Mutating a minibinder against a lasso peptide biosynthesis B2 protein

The target was the lasso peptide biosynthesis B2 protein from Pseudomonas, or possibly one domain of it. B2 proteins are proteases that remove the leader from a lasso peptide precursor.

Target sequence: MQFSKYVHHVVINDEMVILDEPGDKYWLLSHSDTQAVIHAVQSRLDTYPPELQELVQCKILTLERGTTHINIGSPRKLGLNNHEWSQSFKANLTKVSAFSIIKASLALTLSFITTKTFGLHKTLNLIRKIKRNRLSTCKLELKELQQISSSIKQASKILPFSTSCLQHSICTFLLCAIKGEVVTLKIGVKTYDFFAHAWTESDSGLVIGDKQEIPESLHEILSI

The site lay along a target strand running from D24 to L29 and continued through S30 into a helix bearing H31, S32 and D33. Around it were hydrophobic residues, including L120, F194 and A196, and acidic ones, including D14, E15, E51, E54 and D193.

The binder had 64 residues, with two helices followed by a strand and a short terminal loop.

Starting sequence: MRRERDPEHAPRLVRVAERYARRRGRRDRERYEAARARLEEIERYLETGEPPPSLYVVLRATDF

Co-folded model of the target and the binder:
């Protein structure tokens, strides 16, 4: 027994969080359910106890044998919440051209439509395909990254629809790739209170257009 | 076997589901009512000891 392909997990304080890309879901497990899953994966069970039946039926776990790896989250600083992200989003004062805002508006609109039409899994698979088939041709300077992030933040203010941190991160990925740097898209979570956040990192590990403490405040569950 | 053994886990699940329902359920009444029904199942379990069918908290990922 192992996790299905495109199902991600992290154990936080003995409670597992699962991201199911195909199902577009987070699953928050109890301590006892977490131990049952860990035992089933690490013992490579070829049958499952009744408490795991829903996870198998929903294709979170598969009876195929594979990796026994369990991602144990390390201790984190007191976490971010939606309020803190919103404040960072509003604090963008970098000046950018109208042409840059138009380009960001188109990319952000595409990212919105793609996520709403194709869902999480297909959208992330497009990002994976770009990463597999494209190499960075340059390293963008901090000023260029700030201009990209400012363009996206200003575009989000003028667009007639609300956009998520995931859509902003996809937009950042696309605009960086167009300018020659293929960046990393990440998703992290925390519990008590539950929070999930998407962001991007440059090849040097710089968080693009978001708080630099994010990687130390959240438990990474996905990296593309 | 019972799905919940940690006496603190079910109250924590109630808080998570309630906050998720508040964030999304004010725009999506169907999801809000489903989350409230789930909370009632967990509360009944805590009071009676009768096990609910599931204690997982499931959230839509693209809501974040």

All structures and binding effects described here were computed, and none has been tested by experiment. Each step was compared with the baseline, the best design up to that point. The first baseline was the starting design, which could not be placed reliably on the target.

Step 1. The mutations D6Q and Y56L were predicted to impair binding. They removed a negative charge from the binder's first helix and an aromatic ring from its strand. Neither design had a dependable binding mode, so contacts could not explain the difference, and the starting design was kept.

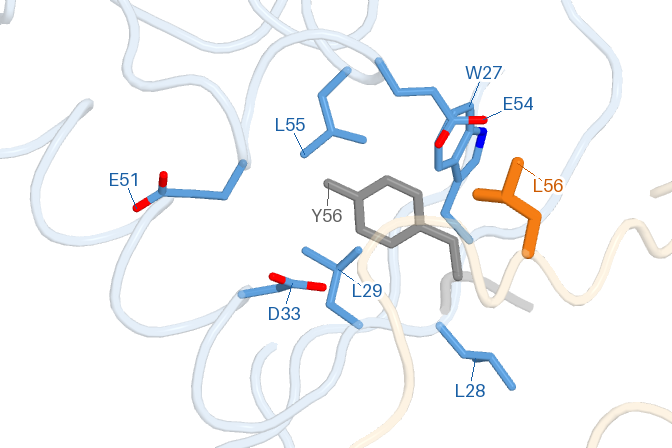
Binder Y56L near target W27, L29, D33 and E54, with the old side chain in gray, the new one in orange and target residues in blue. Throughout, dashed lines are the polar contacts of just the one model drawn; only those that persist from model to model count as bonds in the text.

Step 2. With D6N, Y56L and V57E, the modelled interaction got weaker. Glutamate suits a strand less well than valine does, which may have mattered, but the binder's position remained too uncertain to tell. The mutations were dropped.

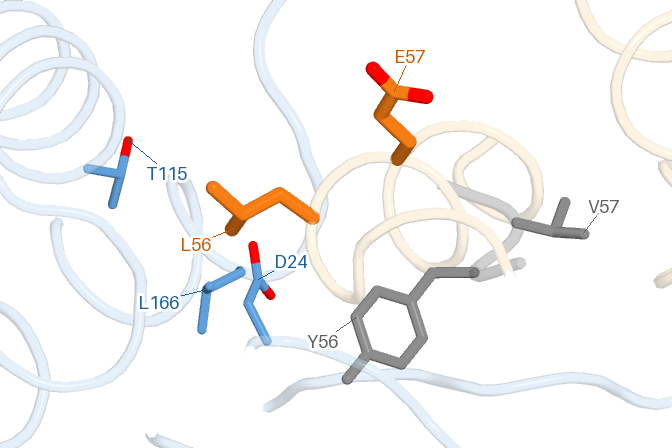
Binder Y56L and V57E near target D24, T115 and L166, with the old binder laid onto the new pose.

Step 3. Combining R3E with A61W gave a predicted loss. The first mutation reversed a charge near the start of the binder, and the second put a large ring system just beyond its strand. No trustworthy complex emerged, and the baseline stood.

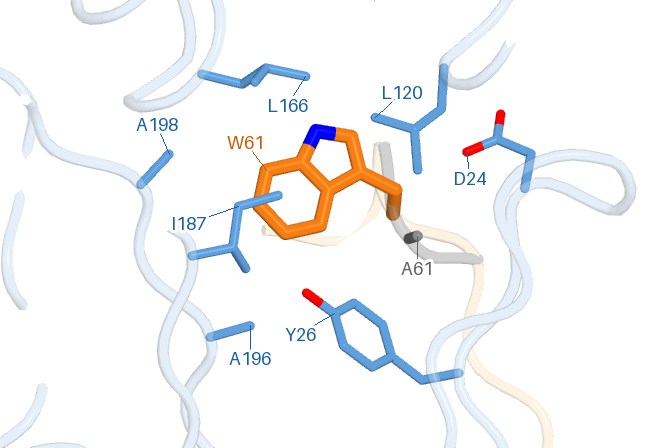
Binder A61W among target D24, Y26, L120 and L166.

Step 4. The pair R5K and A61K was predicted to be deleterious. Binder position 5 kept its positive charge, while position 61 acquired one on a long, flexible side chain. With the placement still unresolved, neither could be singled out, and both were discarded.

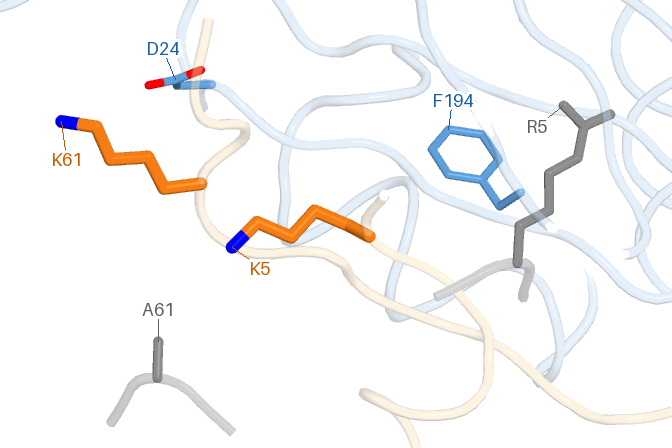
Binder A61K and R5K with target D24 and F194, the old binder superposed on the new pose.

Step 5. A61R alone weakened the modelled interaction and was not kept. There were again no reliable contacts to read, but this time the effect belonged to a single mutation. Together with steps 3 and 4, it suggested that binder position 61 preferred a small side chain.

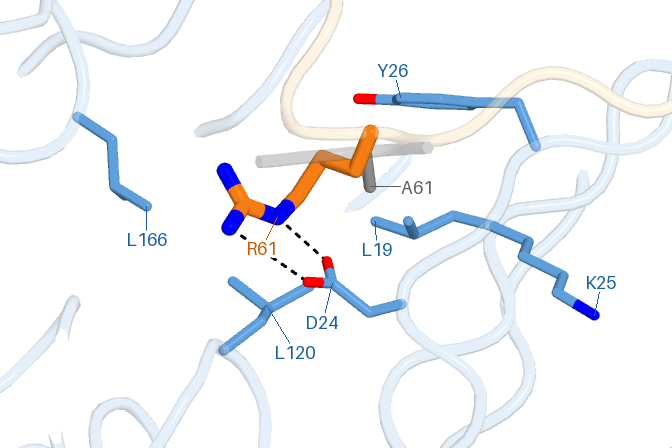
Binder A61R near target D24, K25, Y26 and L120.

Step 6. A17L was predicted to improve binding. The binder now settled into a defined position, although its L17 made no consistent contact with the target. The benefit was presumably indirect: leucine may have packed better inside the binder and steadied the first helix. This design became the baseline.

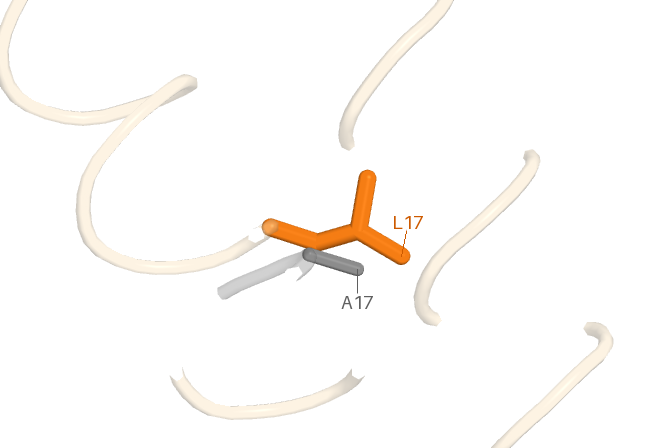
Binder A17L, with no target residue close enough to be drawn.

Step 7. Together, L13F, V16A and R60E produced a large predicted loss. In the baseline, binder V16 rested against target F194, L13 grazed target L28, and R60 lay at the edge of contact with target D24. Alanine would offer less surface to the F194 ring, and glutamate would bring a negative charge toward an aspartate. Either could have contributed, but the variant had no reliable placement and the mutations could not be judged separately. All were set aside.

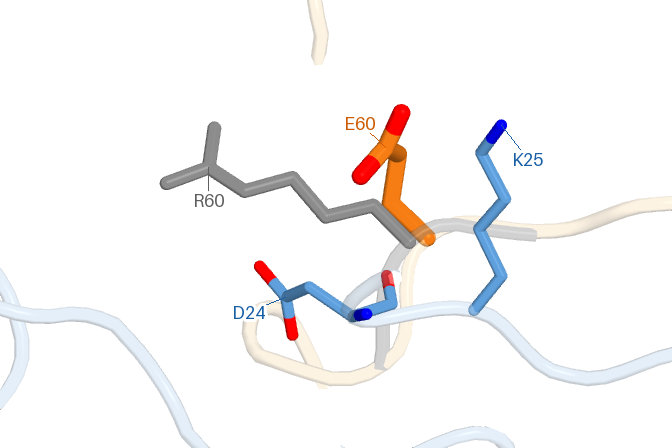
Binder R60E beside target D24 and K25.

Step 8. H9Q, E40R and Y56T made the modelled interaction stronger. Binder H9 had hydrogen-bonded to target E15 and the S30 backbone, whereas Q9 lay against target E15, S30 and H31 and bonded to the backbone of L29 and H31. Binder Y56 had spread across target W27, L29, D33, E54 and L55, with a hydrogen bond to the E51 backbone. The smaller T56 kept the contact with target L29 and bonded instead to D33 and the S30 backbone. Nearby, binder S54 switched its hydrogen bond from target E54 to D33, while binder R40 had no regular partner on the target. Threonine is both strand-favoring and polar, which plausibly suited this spot, though no mutation could take the credit alone. All three were carried forward.

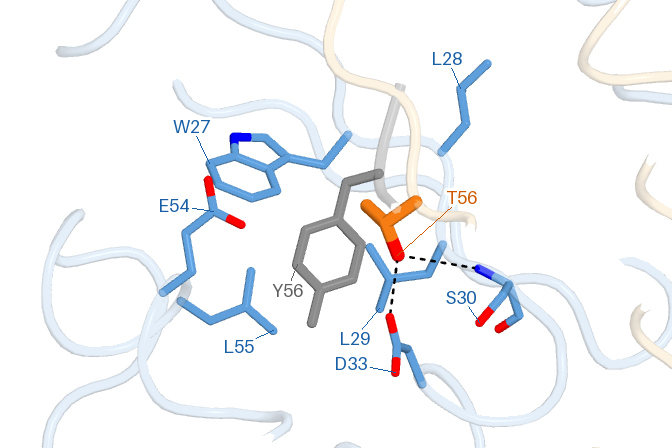
Binder Y56T near target W27, L29, S30 and D33.

Step 9. The set R5Y, R19G and V58A was predicted to impair binding severely. Binder R19 had formed a salt bridge with target D193, and V58 had nestled against target K25 and W27, while R5 had no lasting contact. Glycine removed the charge and tends to loosen a helix, and alanine would cover less of the tryptophan. These were likely reasons why the complex was no longer well defined. The baseline was retained.

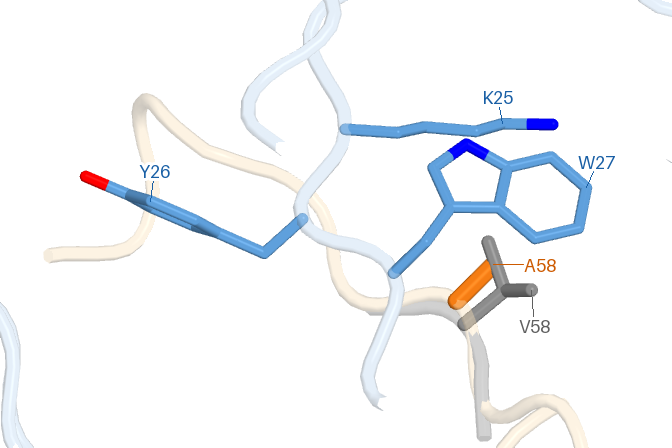
Binder V58A beside target K25, Y26 and W27.

Step 10. T62G was predicted to be strongly deleterious. Binder T62 had hydrogen-bonded to target D24 through both its side chain and its backbone, and had packed against D24 and L120. Glycine has neither the hydroxyl nor the methyl group, and it makes a loop more flexible. This single mutation left the binder without a reliable position, suggesting that threonine anchored this end of the interface. T62 stayed.

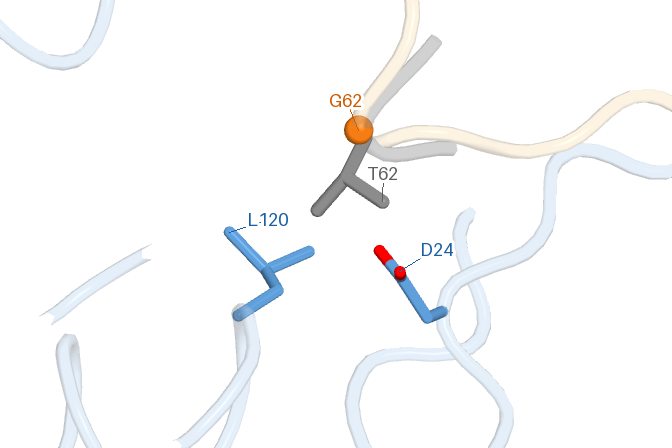
Binder T62G near target D24 and L120.

Step 11. With T56V and L59D, the modelled interaction became much weaker. Valine resembles threonine in shape but lacks the hydroxyl that could bond to target D33 and the S30 backbone. Binder L59 had paired its backbone with target Y26 and laid its side chain on target F194, a greasy surface where aspartate would be costly to bury. The variant could not be placed with confidence, so the share of each mutation was unknown. Neither was kept.

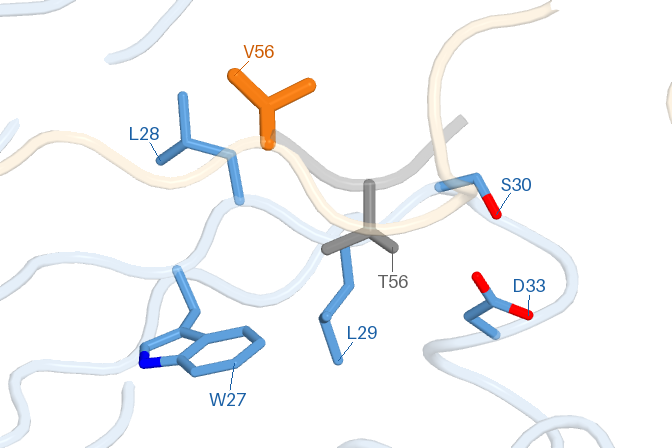
Binder T56V near target L29, S30 and D33.

Step 12. S54A, R60K and A61Y led to a large predicted loss. Alanine could not preserve the hydrogen bond from binder S54 to target D33, while R60 had only brushed target D24 and K25. Binder A61 had fitted against target D24, K25 and Y26, with a backbone hydrogen bond to D24. A tyrosine might have crowded that spot, in line with the earlier large substitutions there, but no dependable model of the variant was available to show it. The baseline did not change.

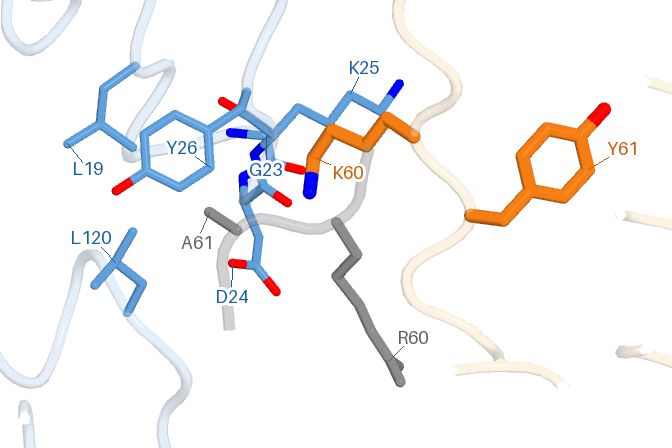
Binder A61Y and R60K near target D24, K25 and Y26, with the variant laid onto the earlier design's pose.

Step 13. The combination D6N, R60I and F64L was predicted to weaken binding greatly. Binder D6 had made only a glancing contact with target H31, as had R60 with target D24 and K25. Binder F64, however, had packed against target Y26, F194 and A196. Leucine may have filled this aromatic patch less well, although removing the arginine near D24 could also have mattered. The binding mode became uncertain, and the mutations were rejected.

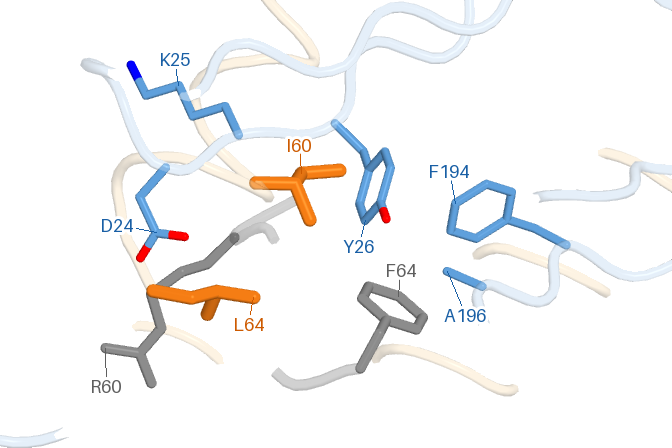
Binder F64L and R60I near target D24, Y26, F194 and A196, with the variant superposed on the earlier design's pose.

Step 14. V16I and A21I were predicted to be beneficial. Binder V16 had touched target F194, and the longer I16 reached target L28 as well, probably filling the hydrophobic space more fully. Binder I21 stayed off the target, so any contribution from it was likely indirect. Elsewhere, binder R2 came against target S32 and binder Q9 gained a hydrogen bond to target E15, while binder R15 lost a salt bridge with target D193. The pair entered the baseline.

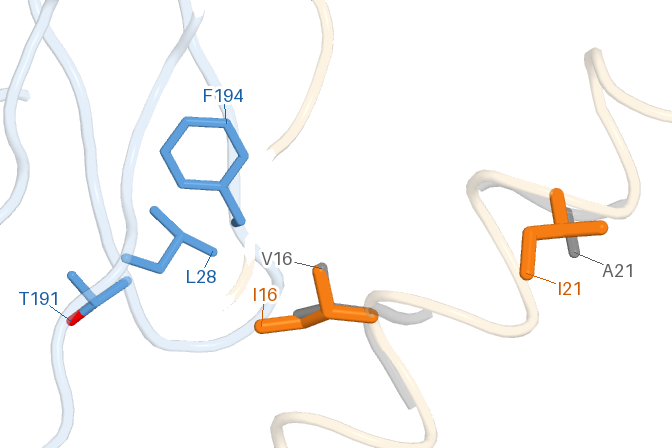
Binder V16I and A21I with target L28, T191 and F194.

Step 15. Introducing L13F and R24F gave a predicted gain. Binder L13 had no persistent target contact in this baseline, but F13 lay across target L28, L29 and S30. Binder position 24 stayed out of the interface. Binder R5 gained a hydrogen bond to target H31, binder R38 a salt bridge with target E54, and binder L55 a backbone pairing with target S30, while binder T56 lost its bond to target D33. The larger ring probably closed a gap, though its effect was not isolated. L13F had also appeared in step 7, where its companion mutations or the different baseline may have masked a benefit. Both mutations were adopted.

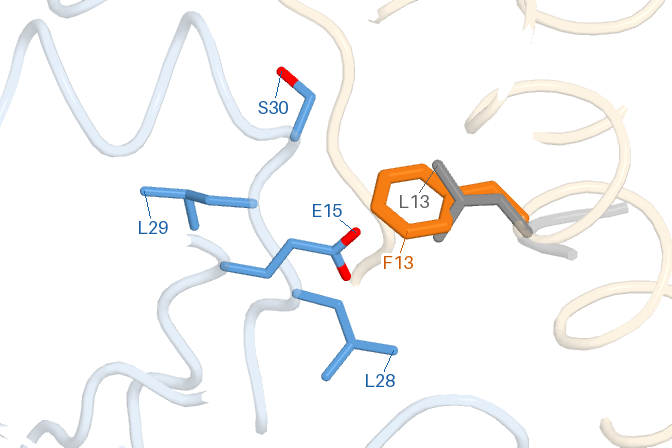
Binder L13F near target E15, L28, L29 and S30.

Step 16. R19A and F64H were predicted to impair binding. Binder A19 could not replace the arginine's salt bridge with target D193. Binder H64 still met target F194 but no longer reached Y26 or A196, consistent with a smaller, more polar ring fitting this patch less well. Binder Q9 gained packing against target E15, and binder R2 lost its contact with target S32. The baseline was kept.

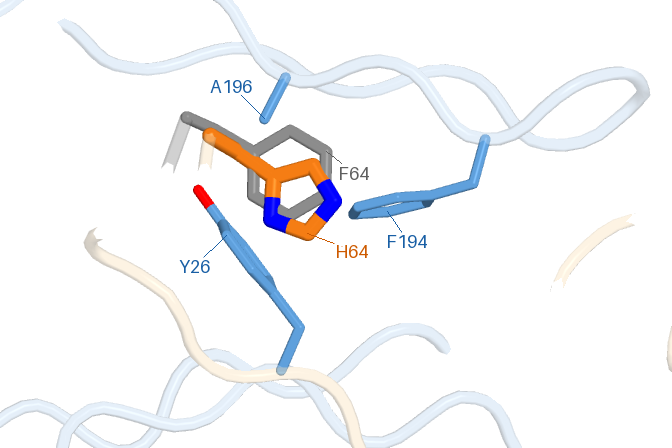
Binder F64H near target Y26, F194 and A196.

The best design overall came from step 15 and carried H9Q, L13F, V16I, A17L, A21I, R24F, E40R and Y56T. It was predicted to bind far better than the starting design, through a confidently modelled interface.

Final sequence: MRRERDPEQAPRFVRILERYIRRFGRRDRERYEAARARLREIERYLETGEPPPSLTVVLRATDF

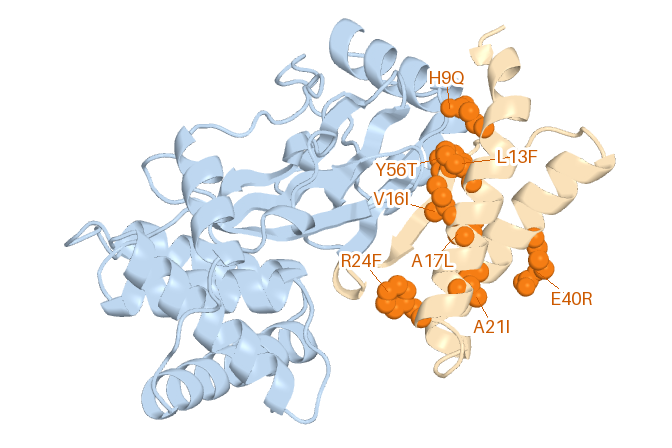
The whole final complex, with the target in pale blue, the binder in pale orange and side chains that differ from the start as orange spheres.

Overall, the predictions favored a binder strand that paired with the target's backbone, with binder L55, V57, L59 and A61 bonded to target S30, L28, Y26 and D24, respectively. The strand's side chains were mainly hydrophobic or branched: binder T56 met target L29, V58 met target K25 and W27, and L59 met target F194. Beyond the strand, the models favored a small residue at binder position 61, threonine at 62 against target D24 and L120, and phenylalanine at 64 against target Y26, F194 and A196.

On the first helix, the favored designs placed binder F13 and I16 over target L28 and its surroundings, with the polar Q9 bonding to target E15 and H31. Leucine at binder position 17 was predicted to help without a direct contact. Around the rim, binder R5, R12, R19, R38 and R60 formed salt bridges with target D14, E15, D193, E54 and D24, respectively.

The clearest changes to avoid, each predicted to be deleterious on its own, were glycine at binder position 62 and arginine at 61. The combined mutations also argued, less directly, against other large residues at 61, acidic residues at 57, 59 or 60, smaller side chains at 16, 58 or 64, and removing the arginine at 19.